Design review of a minibinder against a Bacteroidota DNA-binding protein

The starting design is a helical minibinder of 76 residues that lays its fourth helix across strands and loops of the target, a DNA-binding protein from Bacteroidota. All structures and binding outcomes here are computed, and none is measured in an experiment.

Target sequence: MNIEDIQSICKELQAVTEDIKWEHDLVFSIGGKMFCIVGLDQAPTSASFKVKEDEFEELSNREGFKPAPYVAKYKWVLTDDINRMSKTDWKRYIEQSYNLVKDKLPNKTKKQLDV

Starting design: MRRLSEDEKESVAAAVRAAVRGDSKDAFALVAALFSKMDREDAEEVLRIAEHDDDDDDENLGLVLFYLYNRFVRRQ

Predicted structure:
């Protein structure tokens, strides 16, 4: 599992934008709202993403995972190493985070983005 | 490292919120430069102020605060 694998998963999703933000983070967004953040200046590579409310407790307490500071209230988790999960798990969680963020967009924005 | 007054901390916190709202690489670069020169305790307080004053419940602001915390407060 590497950064290019995350990029490939995200690029298959509708209307995703990719940007380098804050000098060192690779950020994937839908409708101006971030759903996956990859720490490029971390070794091993770290990442953060949003999870379903009923999955947050278990995942954030898993080894190598924790509630993401300042955004735990939005059910974001941080993993210290993208190799804590398989490519299959990453595809599921990235798609889940994307949908959680997309579903909160204003209906006008979702219509404009054809999502 | 110069300690910041309360007014200065509030001004930097407002600048953080403005940089997020405008999604400006230049404004964010300025904010990051300010944080790099802060005493760690001032930086942490600025982040607390910015979070507390988030009346819009802005998730993207939370993510920027998380990044600034990891880079400038936690890392030493």
């Amino acid at each position: 599992m590497n950064i290019e694998d995350i990029q490939s998963i995200c690029k298959e999703l509708q209307a995703v934008t990719e940007d380098i933000k804050w000098e060192h983070d690779l950020v994937f967004s839908i409708g101006g709202k971030m759903f996956c953040i990859v720490g490029l200046d971390q070794a091993p590579t770290s990442a953060s993403f949003k999870v379903k409310e009923d999955e947050f407790e278990e995942l954030s307490n898993r080894e190598g995972f924790k509630p993401a500071p300042y955004v735990a209230k939005y059910k974001w988790v941080l993993t210290d190493d993208i190799n804590r999960m398989s490519k299959t798990d990453w595809k599921r969680y990235i798609e889940q985070s994307y949908n959680l963020v997309k579903d909160k967009l204003p209906n006008k924005t979702k219509k404009q983005l054809d999502v | 490292m110069r300690r910041l007054s309360e007014d200065e901390k509030e001004s930097v916190a407002a600048a953080v919120r403005a940089a997020v709202r405008g999604d400006s690489k230049d404004a964010f670069a300025l904010v990051a430069a300010l944080f790099s020169k802060m005493d760690r305790e001032d930086a942490e307080e600025v982040l607390r102020i910015a979070e507390h004053d988030d009346d819009d419940d802005d998730e993207n602001l939370g993510l920027v605060l998380f990044y600034l915390y990891n880079r400038f407060v936690r890392r030493q």

Residues belong to the binder unless marked as the target's. On helix 4, L63 rests among target M34, I37, V71 and W76, while E59 pairs with target K50. F28 from helix 2 joins V64 and Y67 around target W22, and helices 3 and 4 both lean on target Y70. Each step edits the template, meaning the best design so far.

Step 1. Computationally, the binder carrying R21K binds comparably to the template. Neither arginine nor lysine at this helix 1 position makes a lasting contact with the target. R71 loses its contact with target H24 at no evident cost, and the edit is not kept.

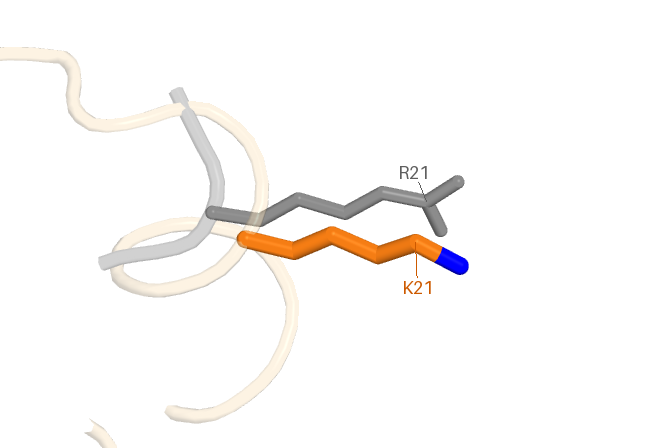
R21K, with the old side chain in gray and the new in orange; target residues, blue in the close-ups, are too distant to appear here. Each close-up shows one of several predicted models, with close polar atoms joined by dashes; the discussion ignores those that don't recur across predictions.

Step 2. With L63Y, predicted binding comes out weaker than for the template. Tyrosine still meets target M34, V71 and W76 but no longer reaches target I37, and the links from E59 to target W76 and from R71 to target E23 disappear. A larger ring with a polar tip probably fits this hydrophobic patch poorly. Leucine stays.

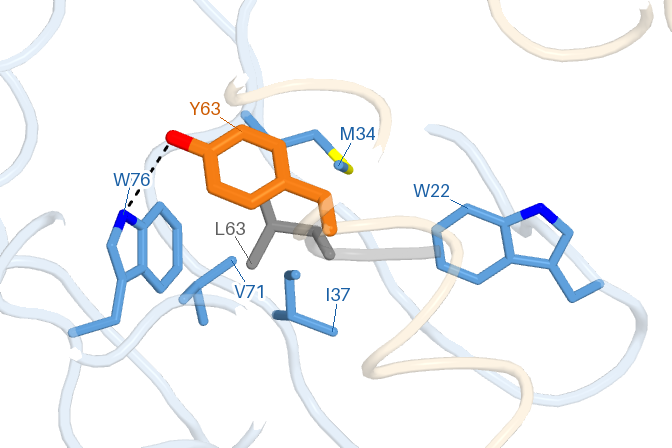
L63Y among target W22, M34, I37, V71 and W76.

Step 3. Under N60Q and Y67A, modelled binding is essentially unaffected. These helix 4 positions give up their hydrogen bonds to the backbone of target G32 and W22, respectively. Alanine still touches target W22 but leaves target D25. Neither original side chain seems indispensable, although the two effects could offset each other. The template stands.

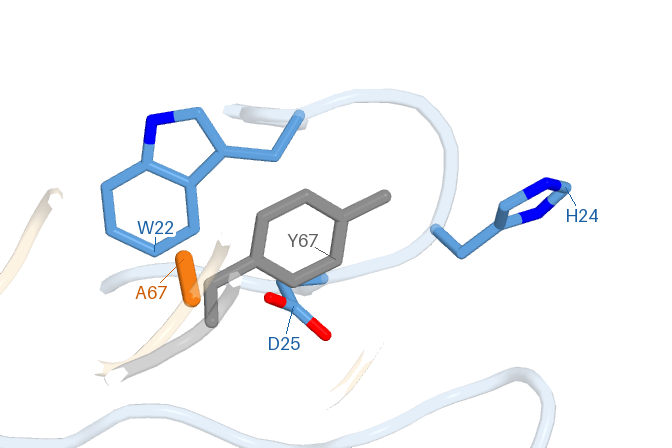
Y67A beside target W22, H24 and D25.

Step 4. Carrying L63A, the binder is predicted to be impaired relative to the template. Alanine reaches only target M34, leaving target I37, V71 and W76. The short side chain likely leaves a hydrophobic space underfilled, and the edit is dropped.

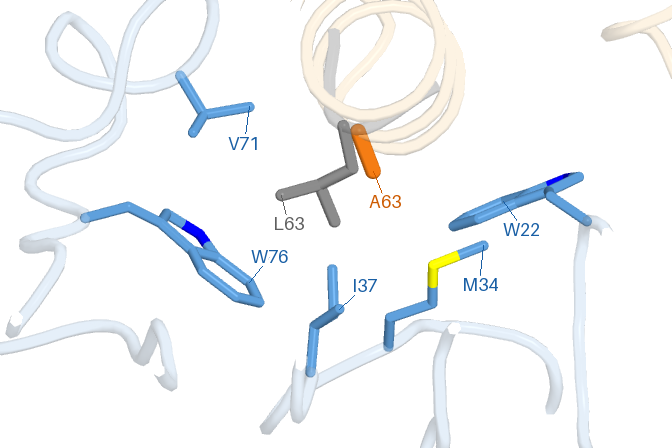
L63A with target W22, M34, I37, V71 and W76.

Step 5. Computationally, the binder carrying R2P and F66S compares favorably with the template, and both edits go forward. Position 2 lies in a loop with no stable target contact. On helix 4, serine trades the ring's packing against target A68, P69 and L78 for a hydrogen bond to the backbone of target P69. Y67 also meets target H24, and R71 switches its salt bridge from target E23 to target D41. A small polar residue may suit this target loop, but neither edit is tested alone.

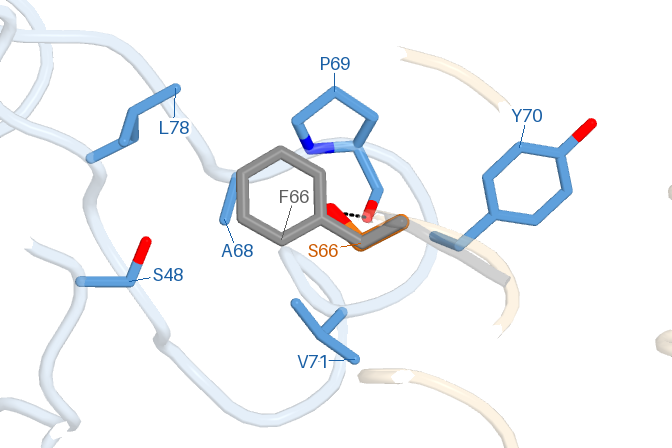
F66S near target S48, A68, P69, Y70, V71 and L78.

Step 6. With G22Y and A27L, computed binding comes out stronger, and the pair enters the template. Neither position, on helices 1 and 2 respectively, holds a target contact before or after, though D58 gains a salt bridge to target K33. The larger side chains might adjust the binder's own packing, but direct contacts do not explain the gain.

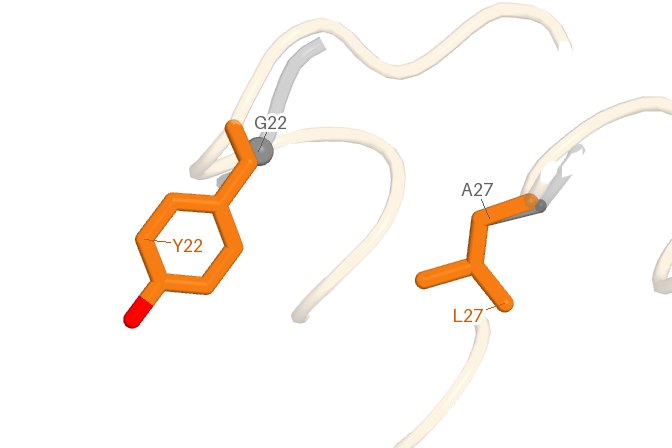
G22Y and A27L, with no target residue near enough to draw.

Step 7. Under Y67H, predicted binding is better, and the edit is carried forward. Tyrosine lies against target W22, H24 and D25 and hydrogen bonds to the backbone of target W22. Histidine keeps the packing on that tryptophan and hydrogen bonds to target D25 instead, so the compact polar ring may be a better partner for the acid. Elsewhere, K25 bonds to the backbone of target I20, N70 meets target P69, and R71 regains its salt bridge with target E23.

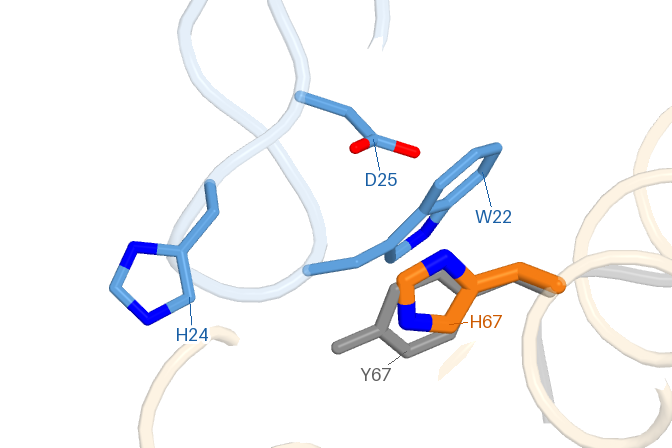
Y67H beside target W22, H24 and D25.

Step 8. Carrying F28I and E59Y, the binder is greatly impaired in modelled binding, and the template is retained. Isoleucine still touches target W22. Tyrosine lies against target K33, Y74 and W76 and bonds to the backbone of target M34, but forfeits glutamate's salt bridges to target K50 and K104 and its hydrogen bond to target W76. K25, E51 and D57 also lose polar contacts. Both the missing charge at 59 and the missing ring at 28 could contribute.

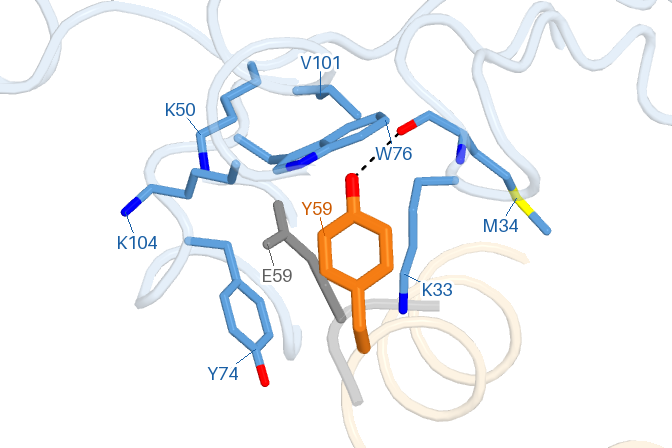
E59Y with target K33, M34, K50, Y74, W76, V101 and K104.

Step 9. Computationally, the binder carrying F28V compares unfavorably with the template. Valine remains against target W22, now joined by A19 and V31, but K25 loses its hold on target D19 and I20, and N70 leaves target P69. The broad phenyl ring probably seats the tryptophan in a way these small side chains cannot match. Phenylalanine stays.

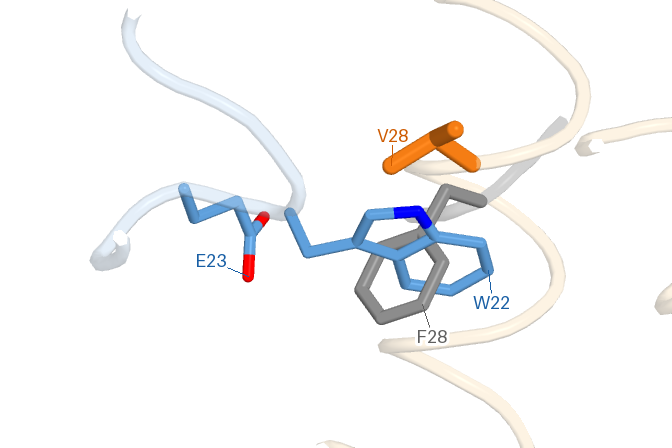
F28V next to target W22 and E23.

Step 10. With A29N, predicted binding comes out about equal to the template's. Alanine and asparagine alike only graze target E23 from helix 2, which suggests a peripheral position. The edit is not adopted.

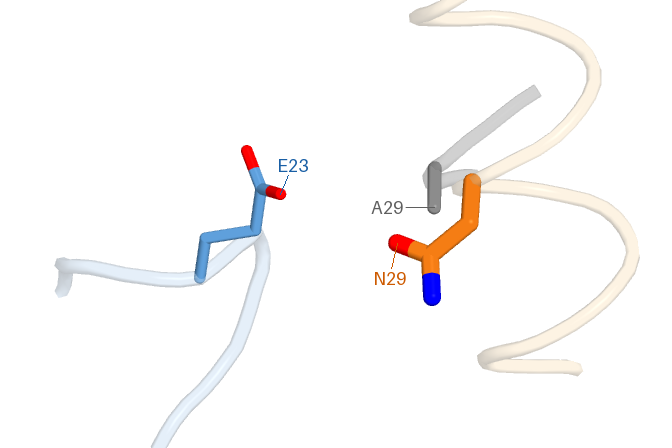
A29N next to target E23.

Step 11. Under L63V and R71D, computed binding is worse, and neither edit is kept. Valine gains target W22 but loses target V71. Farther along helix 4, aspartate gives up the salt bridge to target E23 and places a negative charge near target D41. Contacts from K25 and N70 also lapse. Poorer filling and charge repulsion are both plausible causes, and this step cannot separate them.

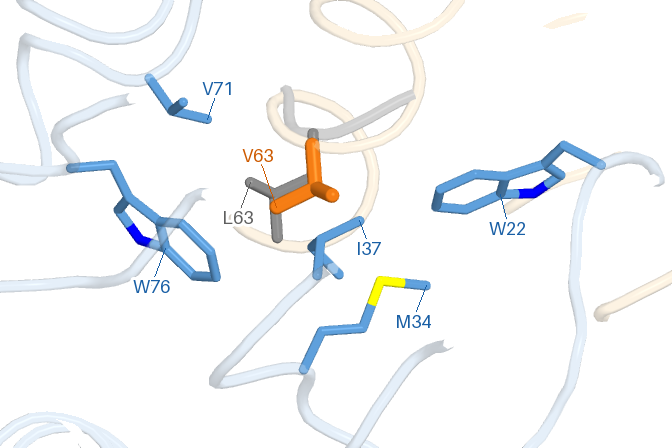
L63V among target W22, M34, I37, V71 and W76.

Step 12. Carrying E44R, the binder is about unchanged in predicted binding. Either side chain merely brushes target Y70 from helix 3, so the charge here appears to matter little. The template keeps its glutamate.

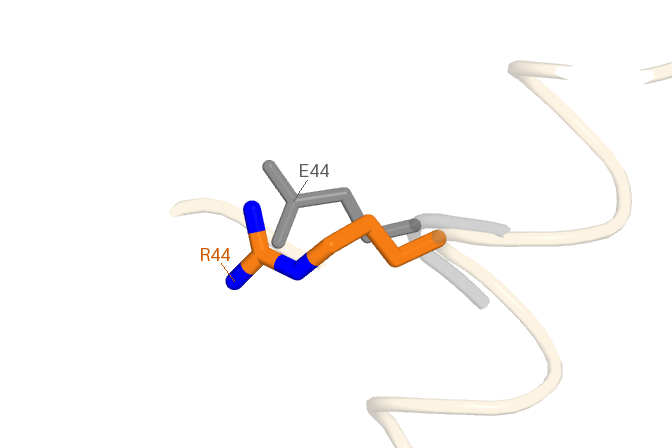
E44R, with no target residue close enough to show.

Step 13. Computationally, the binder carrying S66R and N70K binds less well than the template, which stays in place. Arginine bonds to target S48 and lies against target P69 and Y70, but lacks serine's bond to the backbone of target P69. Lysine leaves that proline and only skims target D41 and Q42. Contacts from K25 and L47 go too, as does the bond from H67 to target D25. Bulk at 66 may be unwelcome, consistent with step 5, though N70K could share the cost.

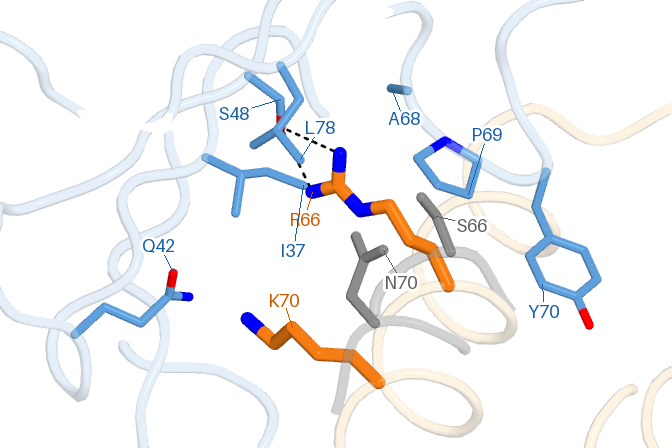
S66R and N70K with target I37, Q42, S48, A68, P69, Y70 and L78.

Step 14. With K25Q and D58L, modelled binding comes out weaker, and the pair is set aside. On helix 2, glutamine exchanges lysine's links to target D19 and I20 for packing on target K21 and a backbone hydrogen bond to target W22. In the loop before helix 4, leucine loses the salt bridge to target K33 and hardly reaches target Y74. D57 takes over that bridge but lets go of target Y74. One or both of the removed charges probably help.

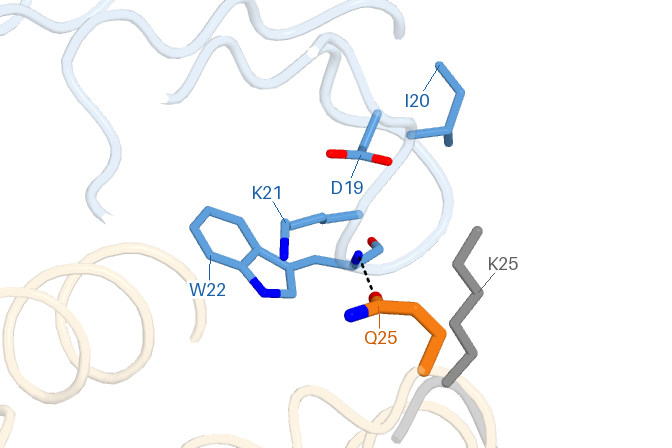
K25Q beside target D19, I20, K21 and W22.

Step 15. Under F28S and E59W, predicted binding is much worse, so the template stands. Serine still touches target W22 but offers little nonpolar surface. Tryptophan spreads over target Y74, W76, V101 and K104 and bonds to the backbone of target M34, yet cannot form glutamate's salt bridges. L47, D57 and N60 lose contacts as well. As in step 8, ring and charge are removed together, so their shares are unknown.

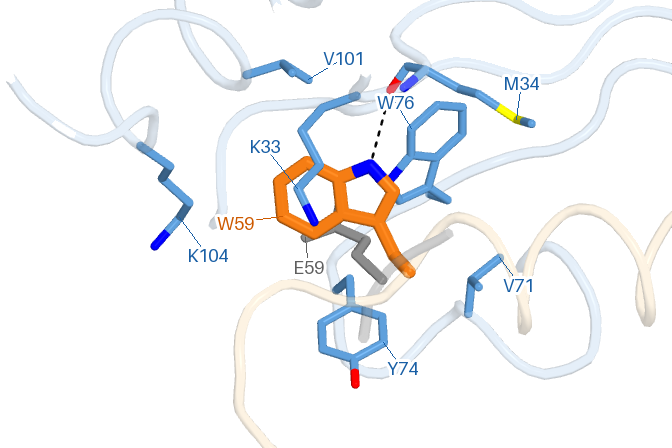
E59W with target K33, M34, V71, Y74, W76, V101 and K104.

Step 16. Carrying A29M and E59Y, the binder is severely impaired in computed binding, and both edits are dropped. Methionine now rests on target E23. Tyrosine hydrogen bonds to target W76 and the backbone of target M34, but the bridges to target K50 and K104 are gone, along with contacts from K25 and N60. Since position 29 tolerates asparagine, the lost acid is the likelier cause, although methionine is untested alone.

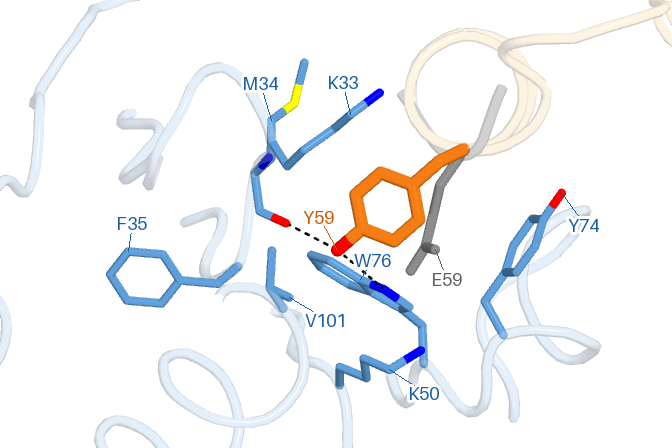
E59Y with target K33, M34, F35, K50, Y74, W76 and V101.

Step 17. Computationally, the binder carrying F28L binds far less well than the template, and the edit is not kept. Leucine still contacts target W22, but K25 loses its bond to target I20, and N60 loses its packing on target K33 and its bond to target M34. Hydrophobicity alone seems insufficient at 28, pointing to a need for the flat aromatic ring. The contacts do not clearly explain why leucine fares worse than valine.

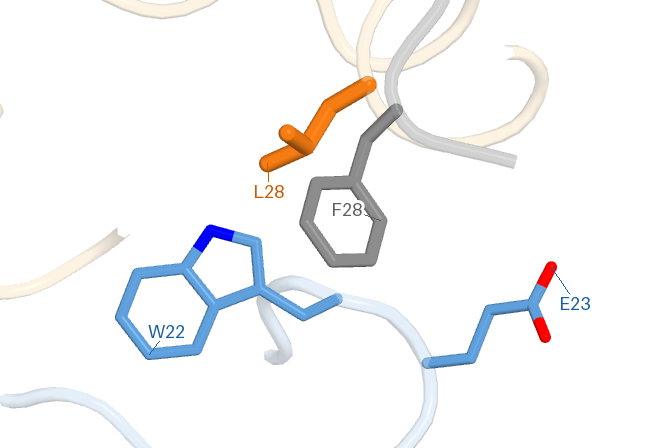
F28L next to target W22 and E23.

The best design overall is the template from step 7, carrying R2P, G22Y, A27L, F66S and Y67H. It is predicted to bind far better than the starting design, and its interface is modelled with confidence.

Final design: MPRLSEDEKESVAAAVRAAVRYDSKDLFALVAALFSKMDREDAEEVLRIAEHDDDDDDENLGLVLSHLYNRFVRRQ

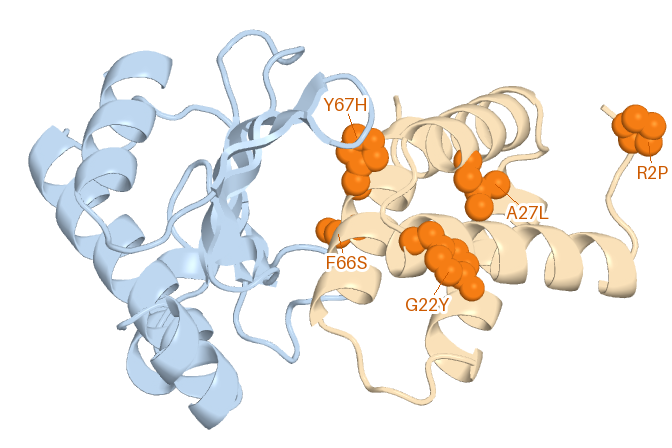
The final complex, with the target in pale blue, the binder in pale orange and side chains that differ from the start as orange spheres.

The predictions favor a binder anchored by phenylalanine at 28 against target W22 and leucine at 63 in the patch formed by target M34, I37, V71 and W76. They also favor histidine over tyrosine at 67, where it reaches target W22 and D25. Paired edits give less direct support to glutamate at 59 facing target K50 and K104, a small polar residue at 66 beside target P69, and complementary charges at the rim, where K25, D58 and R71 meet target D19, K33 and E23, respectively. Y22 and L27 are favored as a pair despite making no lasting target contact, while positions 21, 29 and 44 tolerate the single edits tried.

The predictions argue against aliphatic replacements at 28 and against shrinking or enlarging L63. With less certainty about individual causes, they also disfavor aromatics at 59, long basic side chains at 66 and 70, and an acid at 71.